# Shaping a minibinder against an acyltransferase

The target was 1-acyl-sn-glycerol-3-phosphate acyltransferase from an Omnitrophica bacterium.

Target sequence: MLYKIYSAIAYFISRNLFKIGLLVFFKYRVTGRENIPKKGPFIMASNHVSYMDPPAIGAASRKRLYFISSEHLCKNRLLAFWYKSVGCLIIKREESDHSMMKKILHYLKEGKPIAIFPEGTRSEDGAIKEPLSGAGFIALKSQAPVIPCFVKGTEKALPRGAKAFKKSGVTVYVGSPIDPKDFKFEGKKKDSYRLFSKKIMNCIAQIGKRYGD

Starting binder: SSDDEAAKKAELKMLKRILKTLKFNRRLTKFMKKNQPDWKEYADEELAKGIINKKEAKDLKQYGKDLNLHIPSALLIIKIFIKAARKKIKALQ

Here is the predicted structure of the unmutated complex.
Amino acid sequence: MLYKIYSAIAYFISRNLFKIGLLVFFKYRVTGRENIPKKGPFIMASNHVSYMDPPAIGAASRKRLYFISSEHLCKNRLLAFWYKSVGCLIIKREESDHSMMKKILHYLKEGKPIAIFPEGTRSEDGAIKEPLSGAGFIALKSQAPVIPCFVKGTEKALPRGAKAFKKSGVTVYVGSPIDPKDFKFEGKKKDSYRLFSKKIMNCIAQIGKRYGD
Amino acid sequence: SSDDEAAKKAELKMLKRILKTLKFNRRLTKFMKKNQPDWKEYADEELAKGIINKKEAKDLKQYGKDLNLHIPSALLIIKIFIKAARKKIKALQ
Repeated sequence: MLYKIYSAIAYFISRNLFKIGLLVFFKYRVTGRENIPKKGPFIMASNHVSYMDPPAIGAASRKRLYFISSEHLCKNRLLAFWYKSVGCLIIKREESDHSMMKKILHYLKEGKPIAIFPEGTRSEDGAIKEPLSGAGFIALKSQAPVIPCFVKGTEKALPRGAKAFKKSGVTVYVGSPIDPKDFKFEGKKKDSYRLFSKKIMNCIAQIGKRYGD
Repeated sequence: SSDDEAAKKAELKMLKRILKTLKFNRRLTKFMKKNQPDWKEYADEELAKGIINKKEAKDLKQYGKDLNLHIPSALLIIKIFIKAARKKIKALQ
């Protein structure tokens, strides 16, 4: 009883402080927030240019999002406490891609929303990489709606290799949902996964082109 | 221009709401500081009653340690944010 009450209060305080910090120090803005479902499983799919991207995306969502993170982040208890407080729940990385995808599908089956980066890694030069079939596989297998978004400014706020935040504007642009039910493909399943991953990546890129640099 | 004045007015409204929220968070954080149980003692009692097992008692004691770090950090952050918000409000008026 007492643990649940105090943990709920701590979460409320920490989430409010984090959102206020984003607003005050990073001029945090979200467009298209209404496109993010309030219930059920969904997949937030975003570009990835900074370690600040998961917190920025998590702050946009009303539901707590699950992110795949390194073992190092999970071992720092104070940082993990704060990370949870801003709506970023951590899925411990599995050794194999197969085990990781099975785990993600399990979370989605339980109604838990997840966030993924379809590129698989942070972009180093801003070029669009060839999409990984993993995002399409997860979306088509789970039948969860995909919410494409583009994060702008986190690369300036926390550049690669930096240990401290820099003052910069951070915006999350949320696009229209991509419903796997509307995706019709006749052919090999392997090709459908890759094609749907490409569709997700193209939507993210279009958002970036419209609102980005 | 009118667009600049509208943006300035919207920012001022947002900052005032932020300040109100920060003051509420400060009150709530101080409430937690004053009224939280001794988490070690609480965990030992729950273990003795058989309500939780040894692993759960250890986790609850660790939660208490983490919360005791969180509370002063939150109060410090709230103090800094209130100062920054007031400064920005003054600059816009």

Every structure and binding effect here was predicted by computation, and none was measured.

## 1. Y42→S and H70→L

Introducing Y42→S and H70→L into the binder kept its predicted affinity about level. The small serine let go of target L2, while position 70, in the binder's third helix, traded target F81 for A10. The starting design remained our reference.

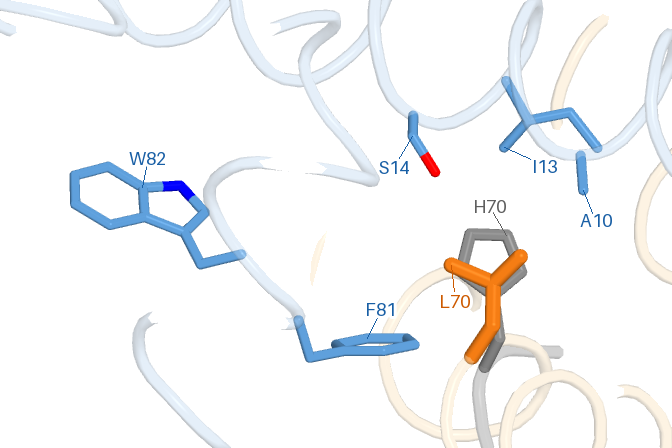
Binder H70→L near target A10, S14, F81 and W82, with the old side chain gray, the new one orange and target residues blue. Throughout, dashed lines are the polar contacts of just the one model drawn; a bond that most other predictions lack is treated as absent in the text.

## 2. M14→L and W39→M

There was reason to expect that M14→L with W39→M made binding far weaker. The mutant could not be placed reliably on the target. Binder M14 had no lasting contact, whereas W39 had covered target L2, Y3 and Y6, so we might suspect the loss of that broad ring.

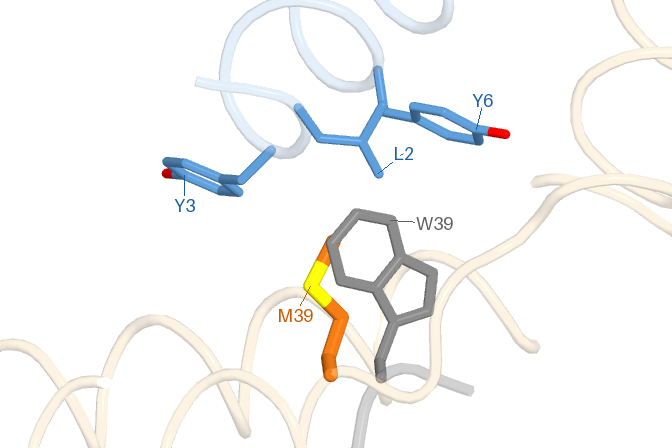
Binder W39→M with target L2, Y3 and Y6.

## 3. P37→L and L67→F

Predicted affinity following P37→L and L67→F fell far below the reference, and the binding arrangement became uncertain. Binder P37 had rested on target Y6 from a loop, and L67 had only grazed target A10. Either a loosened loop or an oversized ring could have been responsible.

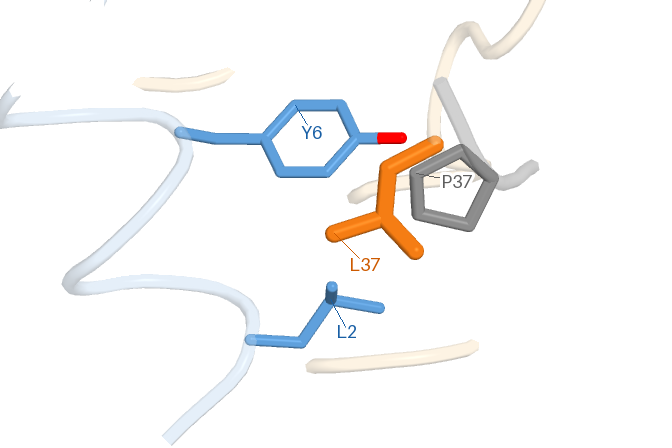
Binder P37→L with target L2 and Y6.

## 4. T29→I and K88→R

Set against the reference, the T29→I, K88→R mutant was indistinguishable in modelled binding. Isoleucine firmed up a glancing contact with target I13, but arginine lost the lysine's hydrogen bond to the backbone of target V24. Perhaps the two cancelled; neither was kept.

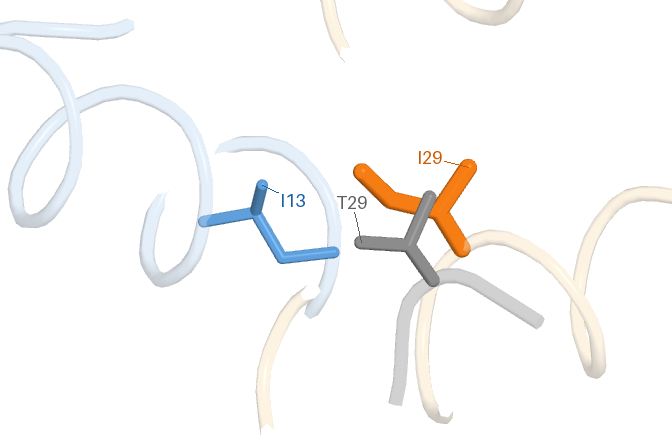
Binder T29→I with target I13.

## 5. L22→F and A74→Q

Introducing L22→F and A74→Q sharply lowered predicted affinity, leaving no trustworthy model of the complex. Binder L22 had leaned on target I20, and A74 had brushed target L17. Both replacements were bigger, and may have crowded this greasy stretch of helix.

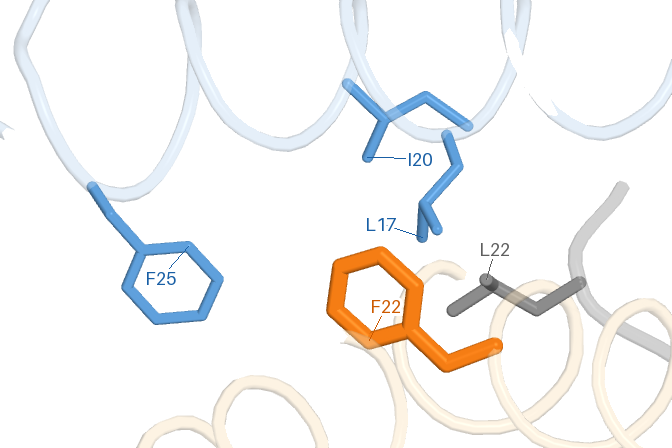
Binder L22→F with target L17, I20 and F25.

## 6. Q36→H and L67→H

Q36→H with L67→H was expected to make binding weaker. Binder H36 still hydrogen-bonded to target Y6, H67 met target S7, and L69 reached target A10 and I13. But binder W39 and Y42 left target L2, and Y63 lost its bond to the target's S7 backbone. Those losses apparently outweighed the gains.

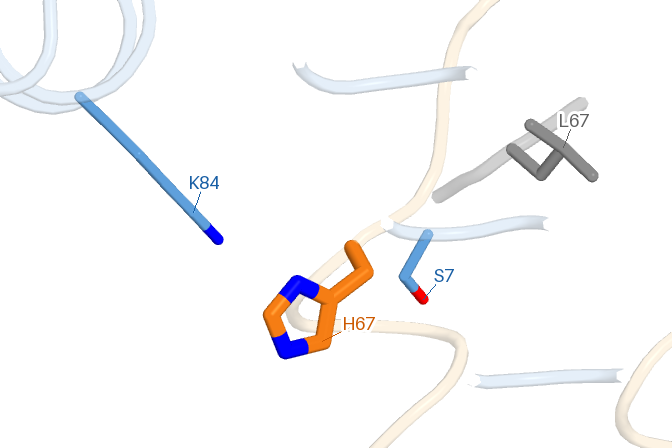
Binder L67→H with target S7 and K84, the old binder overlaid on the new pose.

## 7. F24→S and F31→W

Following F24→S and F31→W, both in the binder's first helix, computed affinity increased. Serine gave up target F12, while the larger tryptophan reached target Y6, which F31 had not done. That aromatic contact was a plausible explanation, though the edits came as a pair. Both went forward in the new reference.

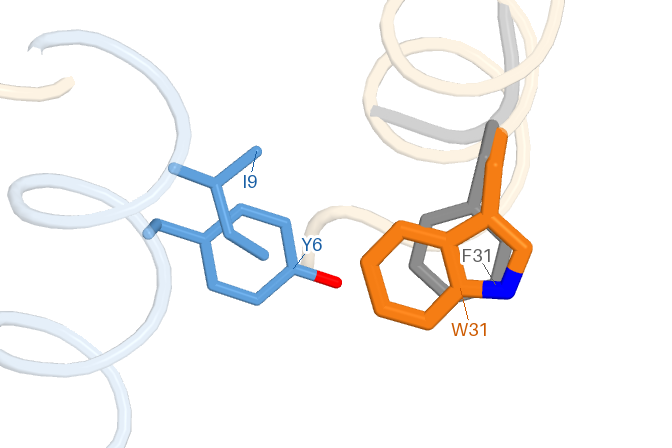
Binder F31→W with target Y6 and I9.

## 8. L22→E and Q36→E

The L22→E, Q36→E mutant was inferior to the reference in predicted binding. Binder E22 still touched target I20, but put a charge against hydrocarbon. E36 stayed beside target Y6 without the old backbone hydrogen bond, although binder M32 gained one. Binder N35 lost its bond to Y6 too, Y63 lost its bond to target S7, and W39 slipped off target L2.

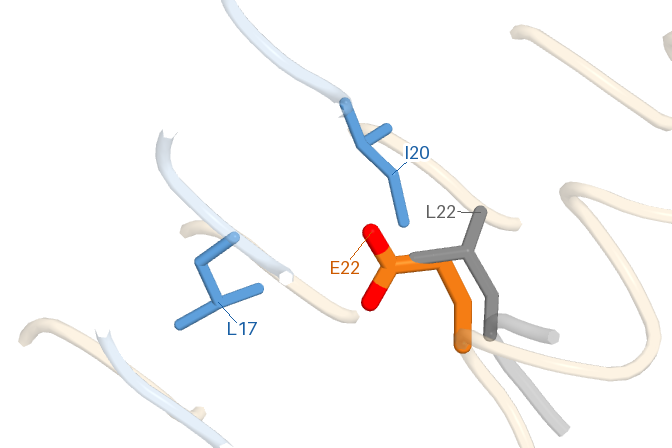
Binder L22→E with target L17 and I20.

## 9. L60→W and F81→V

Introducing L60→W and F81→V lowered modelled affinity. Position 60 touched target Y3 either way. Binder F81, however, had spanned target L17, I20, G21 and F25, and valine reached only V24 and F25, probably leaving the patch underfilled. Once again, binder W39 left target L2 and Y63 lost its bond to target S7.

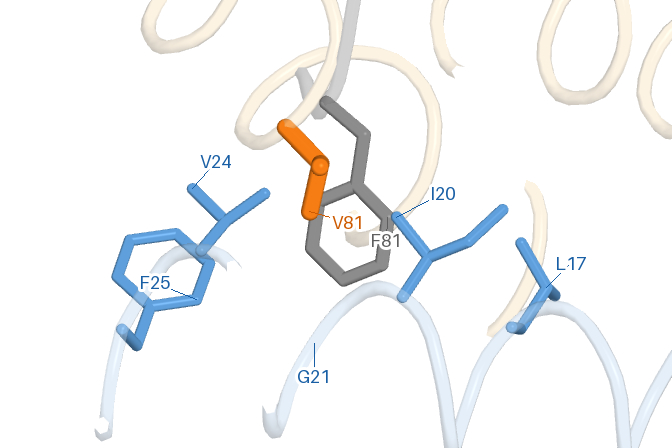
Binder F81→V with target L17, I20, G21, V24 and F25.

## 10. P37→D and Y63→L

We had reason to expect far weaker binding from P37→D with Y63→L, and no dependable pose emerged. Binder P37 had touched target L2 and Y6. Y63 had lain against target Y3 and S7, hydrogen-bonding to the S7 backbone, which a leucine side chain cannot do. Both proline replacements had now fared badly, though neither was tried alone.

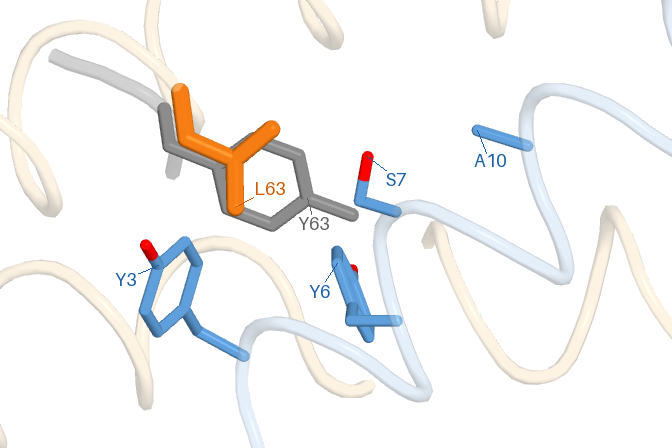
Binder Y63→L with target Y3, Y6, S7 and A10.

## 11. N25→W and K88→L

Predicted affinity decreased following N25→W and K88→L. Tryptophan exchanged a hydrogen bond to target N16 for a spread across F12, I13, N16, L17 and I20. Meanwhile binder T21 and L22 lost target I20, L28 lost target F12, and position 88 lost target V24. Despite new contacts along the binder's third helix, the big ring may have cost more by displacing its neighbours.

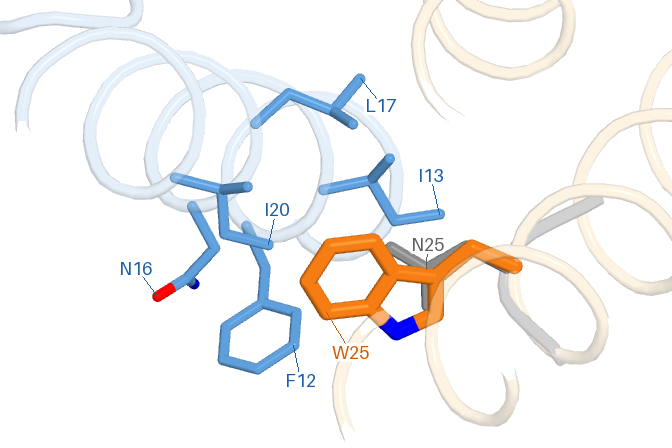
Binder N25→W with target F12, I13, N16, L17 and I20, the old binder overlaid on the new pose.

## 12. N25→T and H70→Y

Against the reference, the N25→T, H70→Y mutant was far superior in computed binding. Threonine preserved the hydrogen bond to target N16 and added nonpolar contact with I13 and L17. Binder H70 had by then only skimmed target A10 and S14; tyrosine hydrogen-bonded to both and nestled against A10, F81 and W82. Binder Y42 also gained a bond to the target's L2 backbone.

Each new side chain combined a hydroxyl with a nonpolar surface, which seemed to suit these mixed sites. We could not divide the credit, and both joined the reference.

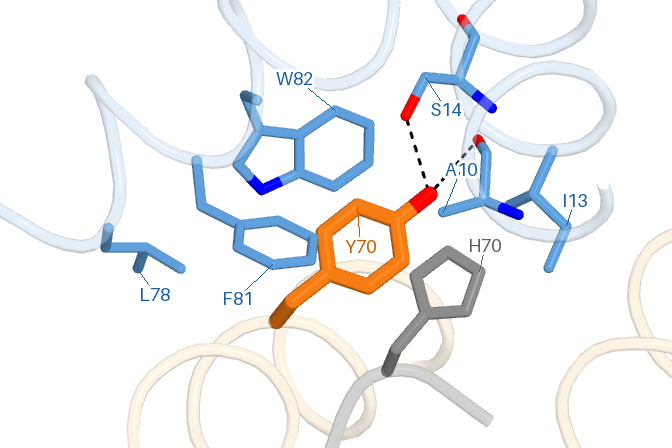
Binder H70→Y with target A10, I13, S14, L78, F81 and W82.

## 13. S24→F and K40→D

Introducing S24→F and K40→D left predicted affinity about the same. Phenylalanine recovered target F12, and position 40 made no lasting contact with either charge. The F12 contact thus looked dispensable here, and the reference stood.

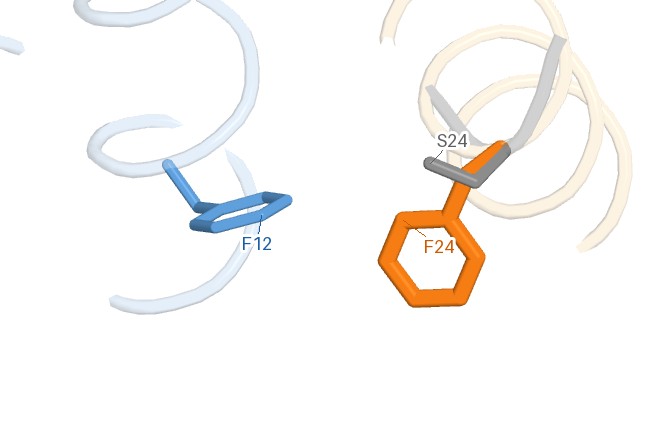
Binder S24→F with target F12.

## 14. Q36→N and A85→V

Q36→N with A85→V was expected to make binding neither stronger nor weaker. The shorter asparagine lost the backbone hydrogen bond to target Y6, and binder W31 left Y6 too. Possibly in compensation, binder V85 found target V24 and M32 found target I13. We stayed with the reference.

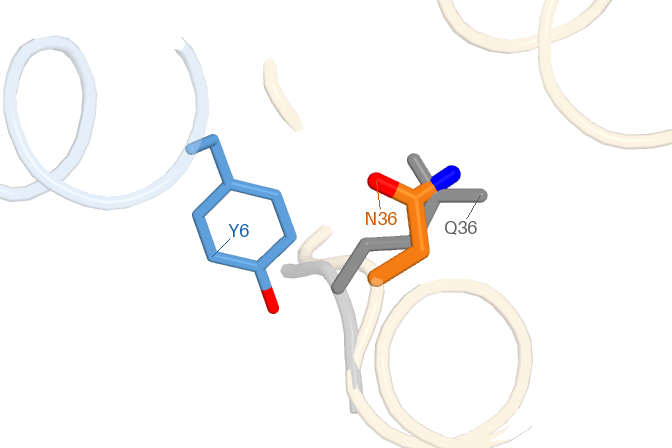
Binder Q36→N with target Y6.

## 15. A74→I and A84→G

Modelled affinity dropped steeply following A74→I and A84→G. Position 74 moved from target W82 to L17, and glycine, which also tends to destabilize helices, gave up target F25. Binder I18 left target L23, while T25 and Y42 lost their hydrogen bonds to target N16 and L2. Taken with A74→Q, this suggested little room at 74, though neither substitution was isolated.

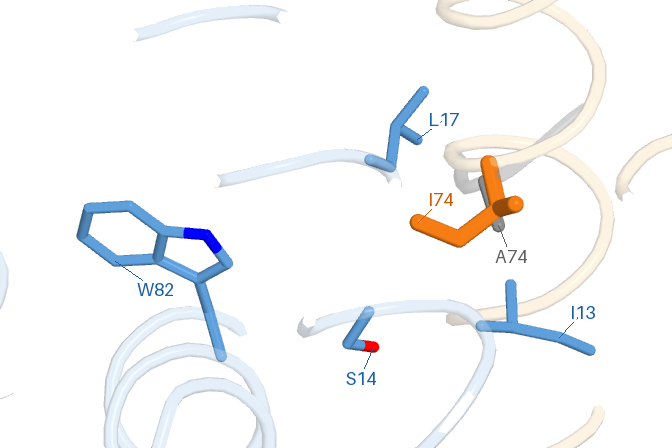
Binder A74→I with target I13, S14, L17 and W82.

## 16. W31→F and Y42→L

The W31→F, Y42→L mutant roughly matched the reference in predicted binding and was not adopted. Phenylalanine lost target Y6 and only grazed I9; leucine held target L2 without the hydrogen bond; binder M32 gained target I13. So W31 looked dispensable here as well, and the contacts did not fully explain mutant 7.

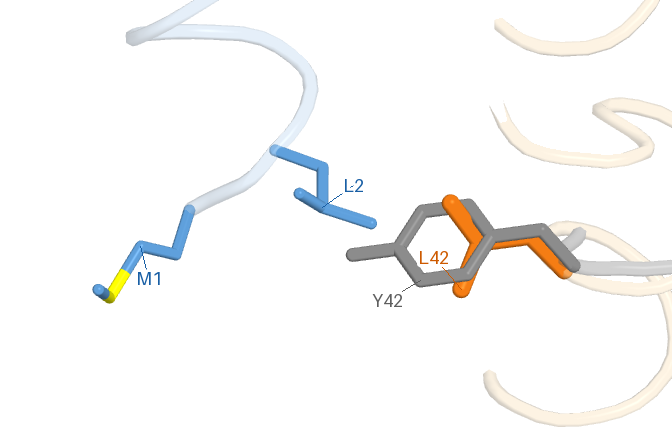
Binder Y42→L with target M1 and L2.

## What the predictions favored

The best design was mutant 12, carrying F24→S, N25→T, F31→W and H70→Y, and it was predicted to bind far better than the start.

Final binder: SSDDEAAKKAELKMLKRILKTLKSTRRLTKWMKKNQPDWKEYADEELAKGIINKKEAKDLKQYGKDLNLYIPSALLIIKIFIKAARKKIKALQ

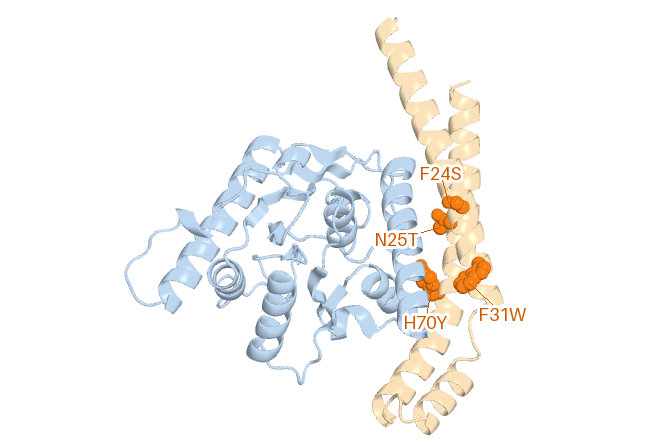
The final complex, target pale blue and binder pale orange, with side chains that differ from the start as orange spheres.

Because edits came in pairs, the preferences at single positions were inferences. The predictions favored nonpolar cover along the target's first helical stretch: aromatic binder W39 and Y63, with P37, around target L2, Y3 and Y6; binder L28 and M32 over target I9; and binder L22 and F81 at target I20.

They also favored side chains that could both pack and hydrogen-bond: compact binder T25 at target N16, and Y70 bridging target A10 and S14 to F81 and W82. Nearby, binder D66 formed a salt bridge with target R77, though it was never varied.

Binder positions 24, 31 and 42 appeared more forgiving. The changes to avoid were extra bulk at binder 25 or 74, charge or a ring at 22, glycine at 84, and the loss of P37 or the rings at 39, 63 and 81.